# Fitting a nanobody to an MD-2-related lipid-recognition protein

The surface this nanobody covers is a largely hydrophobic stretch of strands, with nearby helical and loop segments and a few charged side chains. It belongs to the target, an MD-2-related lipid-recognition domain-containing protein from Sophophora. All structures and outcomes here are predictions, with no laboratory measurements behind them.

Target sequence: MRYKFVLWLLFATIVGLVESKNDFEMQFENFTCSTDDDKGIFIQEFKCGLSKNLKRRTFSMEFMLKQTLNDHDFFMTIVLPRPNMRMDFVLLNLTTDGCQLLANKNQVPLMHMGRSLVERYSNLPKQCPFETGITYYIRGFRMDLSLIPAVEMETPVKVVLGYQRKHLTLVRGHLVARVQRTVTGGKKSKV

Starting nanobody: EVQLVESGGGVVQPGRSLRLSCAASGFTISFYFMHWVRQAPGKGLEWIGNIAILGWFNYNPSLKSLVTISRDDSTNTLYLQMNSLRAEDTAIYYCARPRYPLDPDPDYLDYWGKGTLVTVSS

Predicted starting complex, target first:
Amino acid sequence: MRYKFVLWLLFATIVGLVESKNDFEMQFENFTCSTDDDKGIFIQEFKCGLSKNLKRRTFSMEFMLKQTLNDHDFFMTIVLPRPNMRMDFVLLNLTTDGCQLLANKNQVPLMHMGRSLVERYSNLPKQCPFETGITYYIRGFRMDLSLIPAVEMETPVKVVLGYQRKHLTLVRGHLVARVQRTVTGGKKSKV
Amino acid sequence: EVQLVESGGGVVQPGRSLRLSCAASGFTISFYFMHWVRQAPGKGLEWIGNIAILGWFNYNPSLKSLVTISRDDSTNTLYLQMNSLRAEDTAIYYCARPRYPLDPDPDYLDYWGKGTLVTVSS
């Protein structure tokens, strides 16, 4: 891995938290969830949705397991739809060790930051396993783009993410969002 | 100052391969969607593909099997590998950058190199 690139991303993130002037927001438009656990071996309950507040949309999800999940993979695909070109531009398409992600170890900078941001909204464990009998959740999550440097354009965004074990998708979220300029009464939010 | 300099063009026989380079200065290429675009004689611009800031690739579906984009962050250089070249691949090849980081749209490329000519001829 390019050591300078990783250090630069970490530095840019810190500077962005202090000095970022971001006229853009991420608006969640739809969030659906599903499981491929058709025989009901692992998932007891899984649900998700968006908040009612159209100006400050947040997403939430929760699930409960029928048995302890000792290991899993996390997957995430982020695409920027380009309907005029009849294709989606891939920004990220990864699968990584879910236990290391929970512990926030050995992650690329984007995933390290994402895990840290989710922590404030969740009761996810800091290491494997996921236990049975616990309702795990993310509640009221909102992405504050002022914490992410270099967001200077409007774009639709689609994210598919979830957990799988041995290629069986246990939980899947499908998020539709839009990065858009913050507008108050038709006036430009600036800097 | 933002500069992009393409190189590696020339005359090549059909069926052969060619690798083009784009040396960038004045900015860090890994912070932008970097694009390759070509223009055949008397034709409009044709988007070839890009590399996203996280290193993932997107290609024009009609060219996907013929081209490979790569990036070397240590030298701030973008590459285009072209295989099985045909006479119709004769064009000026450009690398280009959008105005803003994370802008994926090839219709709004603000910074261009001067191009490098590739001629596929027997």

Residues are numbered sequentially along each chain, not by an antibody scheme. In the starting design, the binder's CDR2 loop lies along target residues F89 to N93, while CDR3 reaches target L80, R82, M85, F89, E152 and M153. Each candidate makes one swap in the best design so far and is compared with it.

## A52->Y

Binder A52, in CDR2, only grazes target V90. With tyrosine here, the candidate ranks lower than the starting design, and alanine stays. The complex cannot be modelled reliably, so the new contacts are unknown. A large ring may simply not fit so close to the target strand.

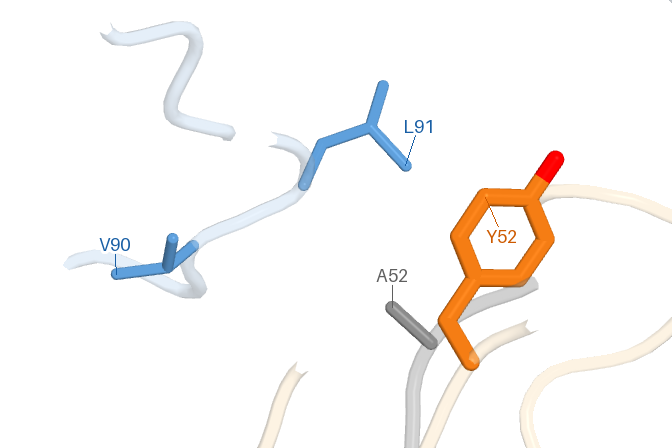
A52->Y laid onto the earlier pose, with the old side chain gray, the new one orange, and target V90 and L91 blue. Each close-up shows one of several predicted models, with close polar atoms joined by dashes; a bond that most other predictions lack is treated as absent in the text.

## P101->R

In CDR3, binder P101 makes marginal contact with target A150. Predicted affinity rises when arginine replaces it, and the swap is carried forward.

R101 lies against target E152, forming a salt bridge and a backbone hydrogen bond with it. The pose also shifts: binder W56 gains a hydrogen bond to the target's N93 backbone and contact with L94, binder N58 settles against target V90, and binder W47 leaves target M85. The gain could come from the charge or from removing proline, which restricts the backbone and lacks an amide hydrogen.

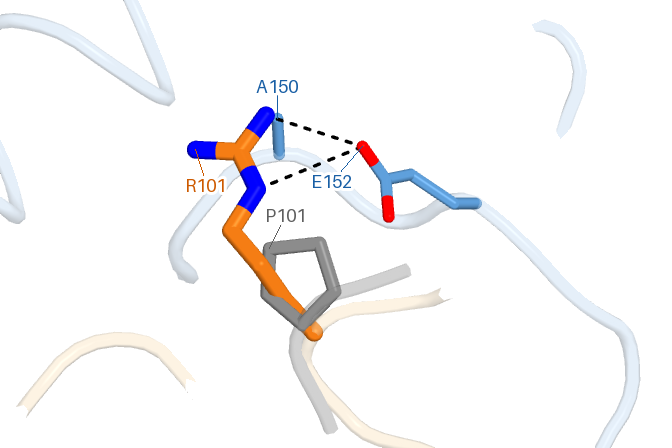
P101->R beside target A150 and E152.

## P106->L

Binder P106, also in CDR3, rests on target M85 and F89. A swap to leucine is predicted to be deleterious and is dropped. Leucine keeps M85 but loses F89. In the shifted pose, binder W47 regains target M85, while binder N58 and Y100 lose their packing against target V90 and M153, respectively. Proline's ring probably helps shape the loop.

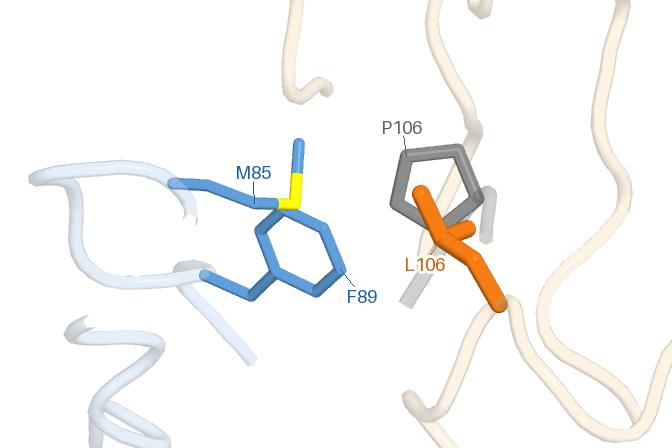
P106->L with target M85 and F89.

## N58->S

Binder N58, in CDR2, touches target M87, F89 and V90 and hydrogen-bonds to the V90 backbone. With serine, predicted affinity falls sharply, so asparagine is retained. No dependable pose emerges. Serine can form hydrogen bonds too, but may be too short to reach the strand.

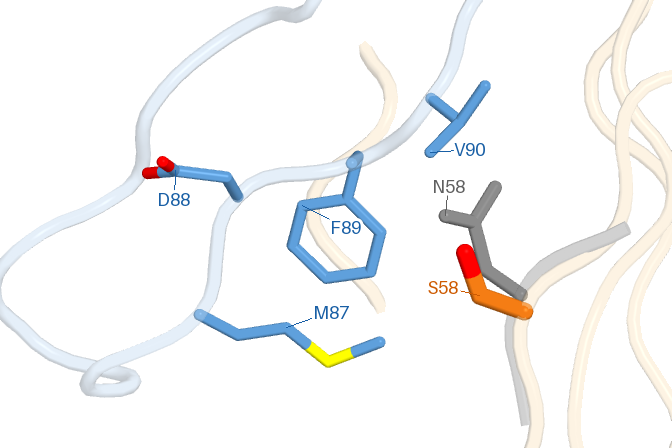
N58->S laid onto the earlier pose, near target M87, D88, F89 and V90.

## D103->N

This swap removes the charge from binder D103, a CDR3 residue touching target M153. It is predicted to be neutral and is not adopted. Asparagine keeps the M153 contact, and binder L54 picks up target L91. Aspartate's charge apparently contributes little from where it sits.

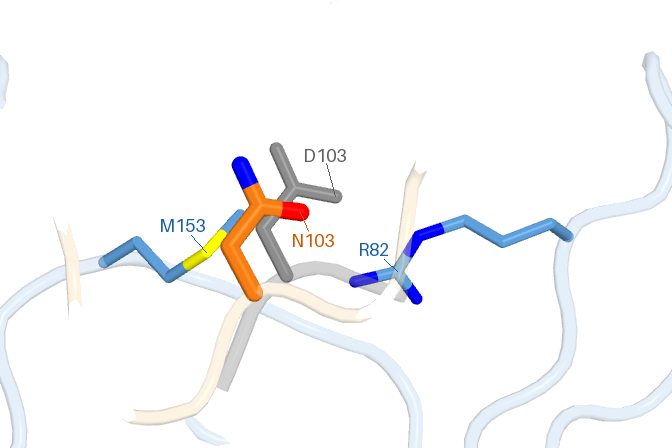
D103->N with target R82 and M153.

## R101->Y

Tyrosine replaces binder R101, which holds target E152 through packing, a salt bridge and a backbone hydrogen bond. The candidate ranks far lower, and arginine stays. The binder can no longer be placed with confidence. Either the lost charge or a poor fit of the broad, stiff ring could be responsible.

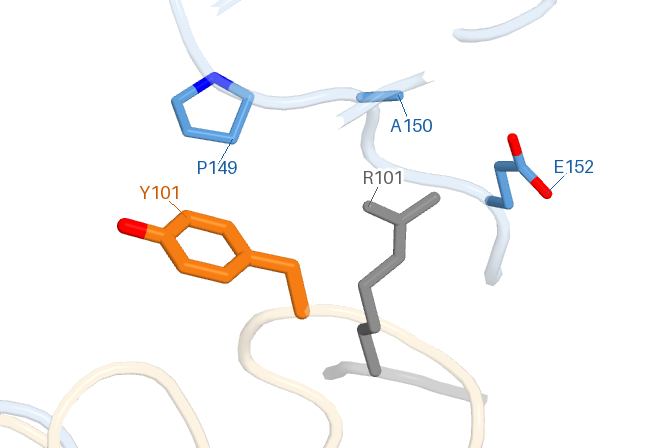
R101->Y near target P149, A150 and E152.

## N58->D

Aspartate has nearly the shape of binder N58, the hydrogen-bond partner of target V90. The swap is expected to hurt badly and is discarded. There is no trustworthy pose to inspect, but chemistry suggests a cause: aspartate lacks the amide's hydrogen-bond donor and would put a negative charge among hydrophobic residues, near target D88.

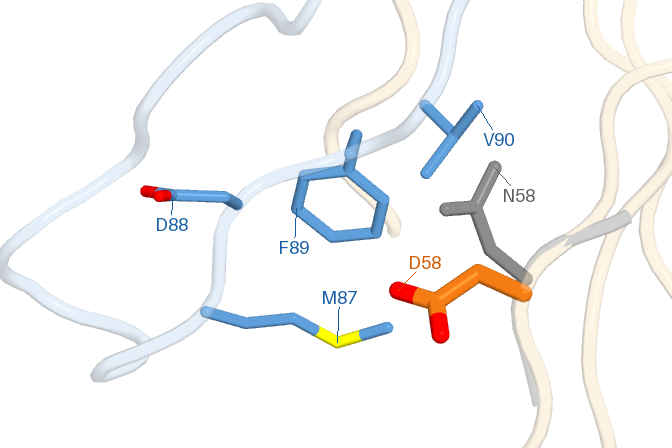
N58->D laid onto the earlier pose, beside target M87 through V90.

## L54->I

Binder L54, in CDR2, leans on target L92. With its isomer isoleucine, the modelled interaction gets weaker, so leucine remains. I54 touches both L91 and L92 of the target, but binder W56 loses contact with target L92 and L94, along with its hydrogen bond to the N93 backbone. Branching closer to the backbone may disturb how the binder's loops sit.

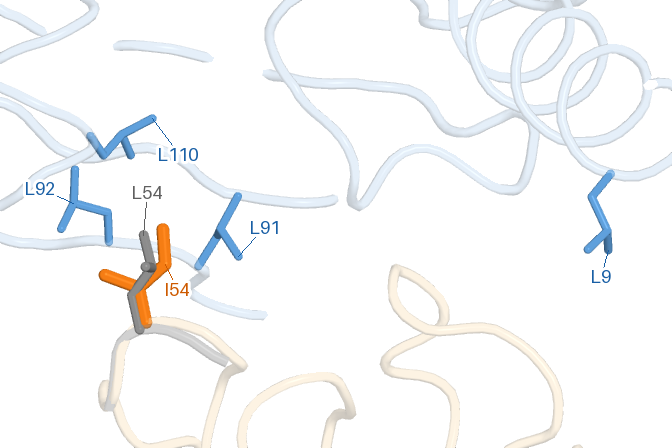
L54->I among target L9, L91, L92 and L110.

## P104->H

Binder P104, in CDR3, nestles among target L80, R82 and F89. Histidine here is predicted to be strongly deleterious and is not kept. The resulting pose is uncertain. The site probably suits a compact, nonpolar ring, whereas histidine is larger, more polar and less restrictive of the backbone.

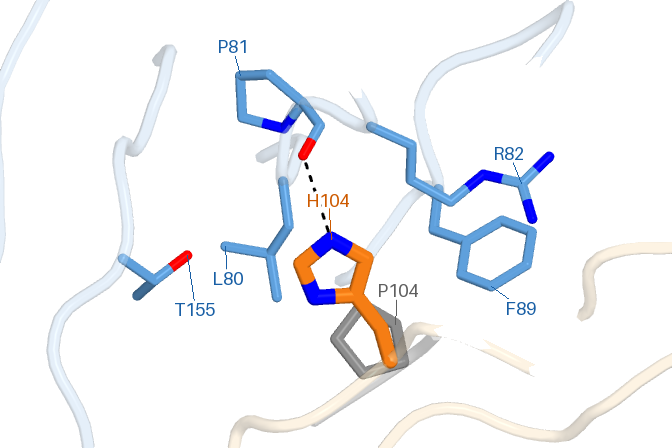
P104->H with target L80, P81, R82, F89 and T155.

## N58->L

Leucine puts a nonpolar side chain of similar size where binder N58 meets target M87, F89 and V90. Predicted affinity falls steeply, and the swap is set aside. No reliable complex is obtained. Although the neighbours are hydrophobic, packing seemingly cannot replace the hydrogen bond to the V90 backbone.

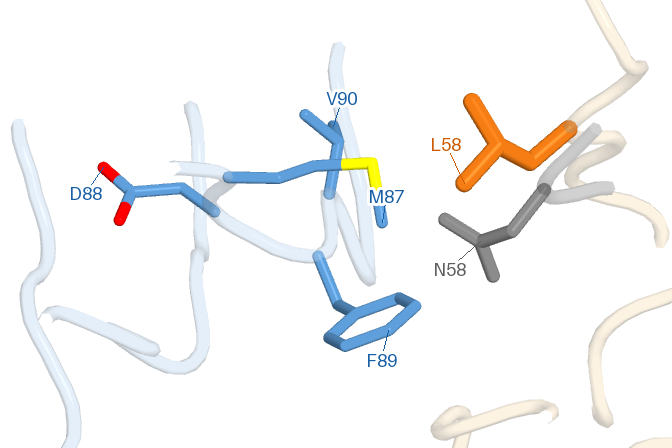
N58->L beside target M87, D88, F89 and V90.

## P106->T

This candidate has threonine in place of binder P106, which contacts target M85 and F89. It ranks far lower, so proline is kept. Threonine still touches both residues and binder W47 regains target M85, but binder N58 and Y100 lose their packing against target V90 and M153. These changes do not explain the size of the drop. As with leucine, losing proline's backbone constraint may be the cost.

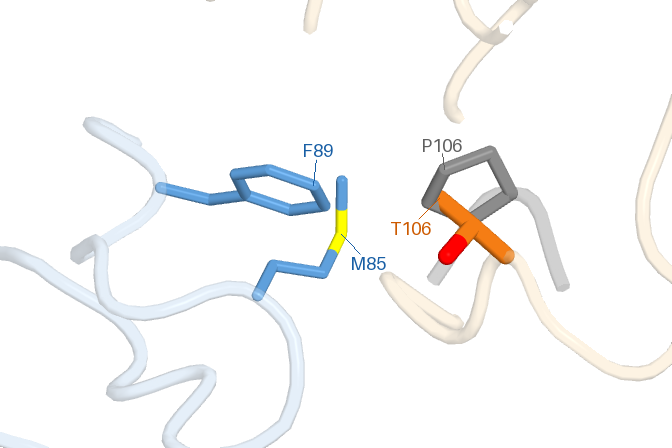
P106->T against target M85 and F89.

## R101->M

Methionine, flexible and uncharged, replaces binder R101, the salt-bridge partner of target E152. Predicted affinity is about unchanged, and the best design so far keeps arginine.

M101 touches target A150 and preserves the backbone hydrogen bond to E152. Elsewhere, binder F31 gains target F5, and binder W56 loses its hydrogen bond to target N93. The salt bridge thus appears dispensable. Unlike proline and tyrosine, both arginine and methionine are long and flexible, which may let the backbone approach E152.

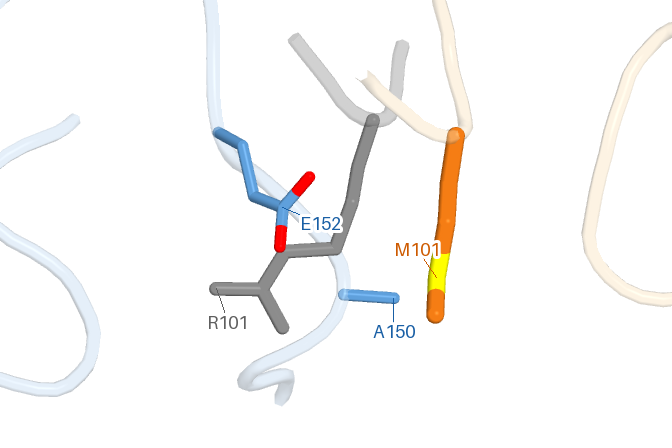
R101->M with target A150 and E152.

## N58->M

Here methionine replaces binder N58, which sits against target M87, F89 and V90. The modelled interaction gets much weaker, and asparagine again stays. The model gives no convincing arrangement. Together with serine, aspartate and leucine, this suggests that the site needs an amide able to reach the V90 backbone.

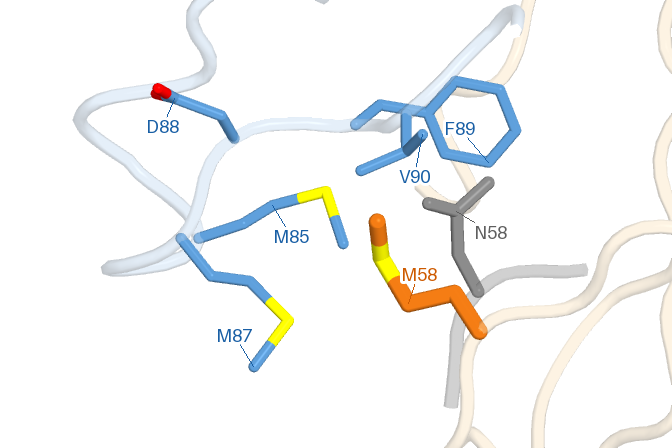
N58->M near target M85 and M87 through V90.

## F33->D

Binder F33, in CDR1, lays its ring against target L80 and L91. Aspartate is expected to hurt severely and is rejected. Its contacts cannot be assigned with confidence, but a short, charged group would probably leave those leucines poorly covered and be costly to bury.

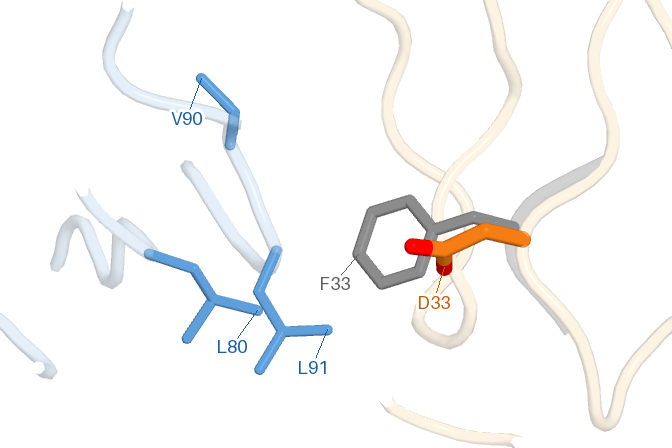
F33->D laid onto the earlier pose, with target L80, V90 and L91.

## D103->E

Glutamate lengthens binder D103, which touches target M153, by one methylene group. Predicted affinity rises greatly, and this candidate becomes the best design so far.

E103 keeps M153 and adds a salt bridge to target R82, while binder D105 gains packing against that same arginine. Reach is the likely explanation. Aspartate and asparagine both seem too short to engage R82 from this position, which would explain why exchanging them matters so little.

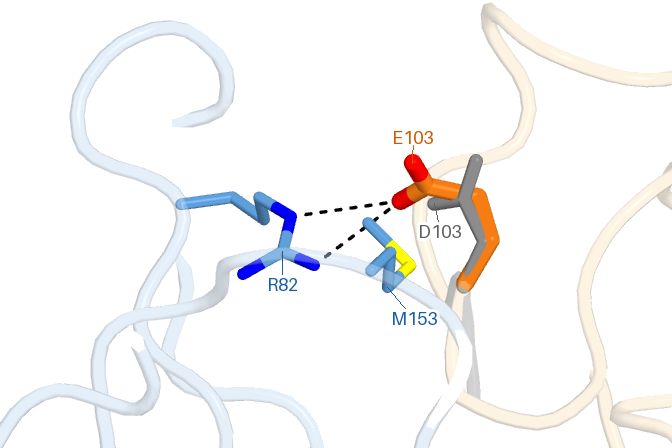
D103->E beside target R82 and M153.

## L54->I alongside E103

Isoleucine again replaces binder L54 against target L92, now in the design carrying E103. The candidate ranks lower, and leucine is retained. I54 keeps L92, while binder L102 loses target A150. The lost contacts differ between the two backgrounds and offer no common explanation, though both outcomes fit a preference for leucine's shape.

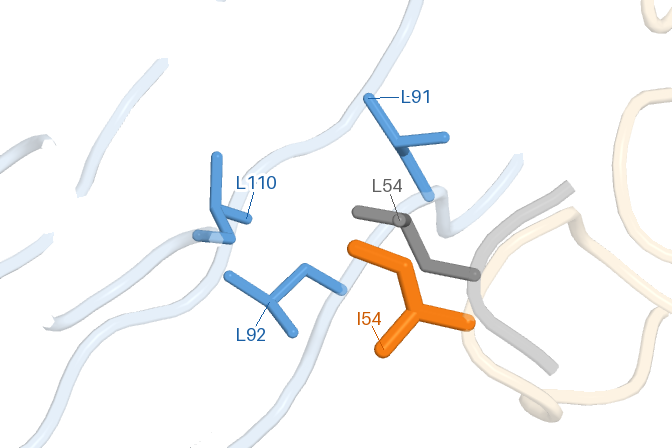
L54->I with target L91, L92 and L110.

## I53->P

Binder I53, in CDR2, contacts target L91. Proline here is predicted to be beneficial and is carried forward. P53 still touches L91, and binder L102 loses target A150, so the contacts do not account for the gain. Proline may hold CDR2 in a conformation suited to the strand.

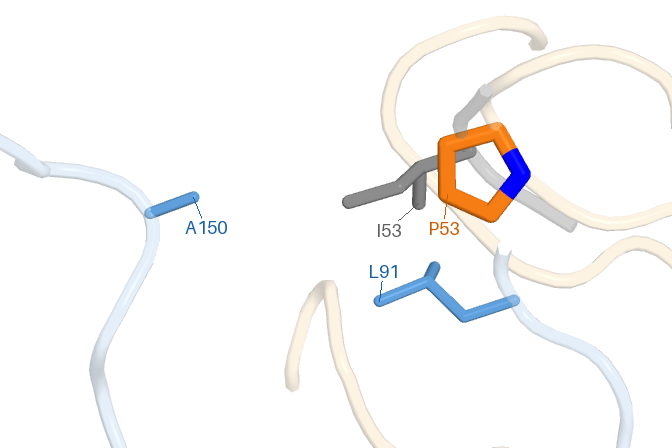
I53->P with target L91 and A150.

## I53->P, P101->R and D103->E together

The best design overall carries these three swaps. It ranks far higher than the start, and its interface is predicted with confidence.

Final nanobody: EVQLVESGGGVVQPGRSLRLSCAASGFTISFYFMHWVRQAPGKGLEWIGNIAPLGWFNYNPSLKSLVTISRDDSTNTLYLQMNSLRAEDTAIYYCARPRYRLEPDPDYLDYWGKGTLVTVSS

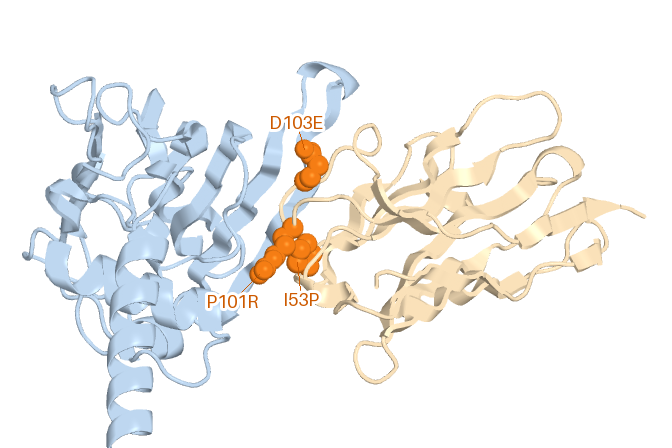
The whole final complex, with the target pale blue, the binder pale orange, and the side chains from I53->P, P101->R and D103->E as orange spheres.

## What this target wants from a binder

The predictions favor close hydrophobic cover of the target's strands. Binder F33 covers target L80 and L91, while binder A52, P53 and L54 follow target L91 and L92. Alanine is preferred to bulky tyrosine at 52, proline to isoleucine at 53, and leucine to isoleucine at 54. Binder W47 and W56 extend this surface, though no swap tests them. Within it, binder position 58 calls for asparagine, probably for its hydrogen bond to the target's V90 backbone.

In CDR3, the predictions favor prolines at 104 and 106 against target F89, and glutamate at 103, long enough to reach target R82. Binder position 101 suits a long, flexible residue, arginine or methionine, with a backbone hydrogen bond to target E152. The changes to avoid in the binder are aspartate at 33, tyrosine at 52 or 101, loss of the amide at 58, and replacement of the prolines at 104 and 106.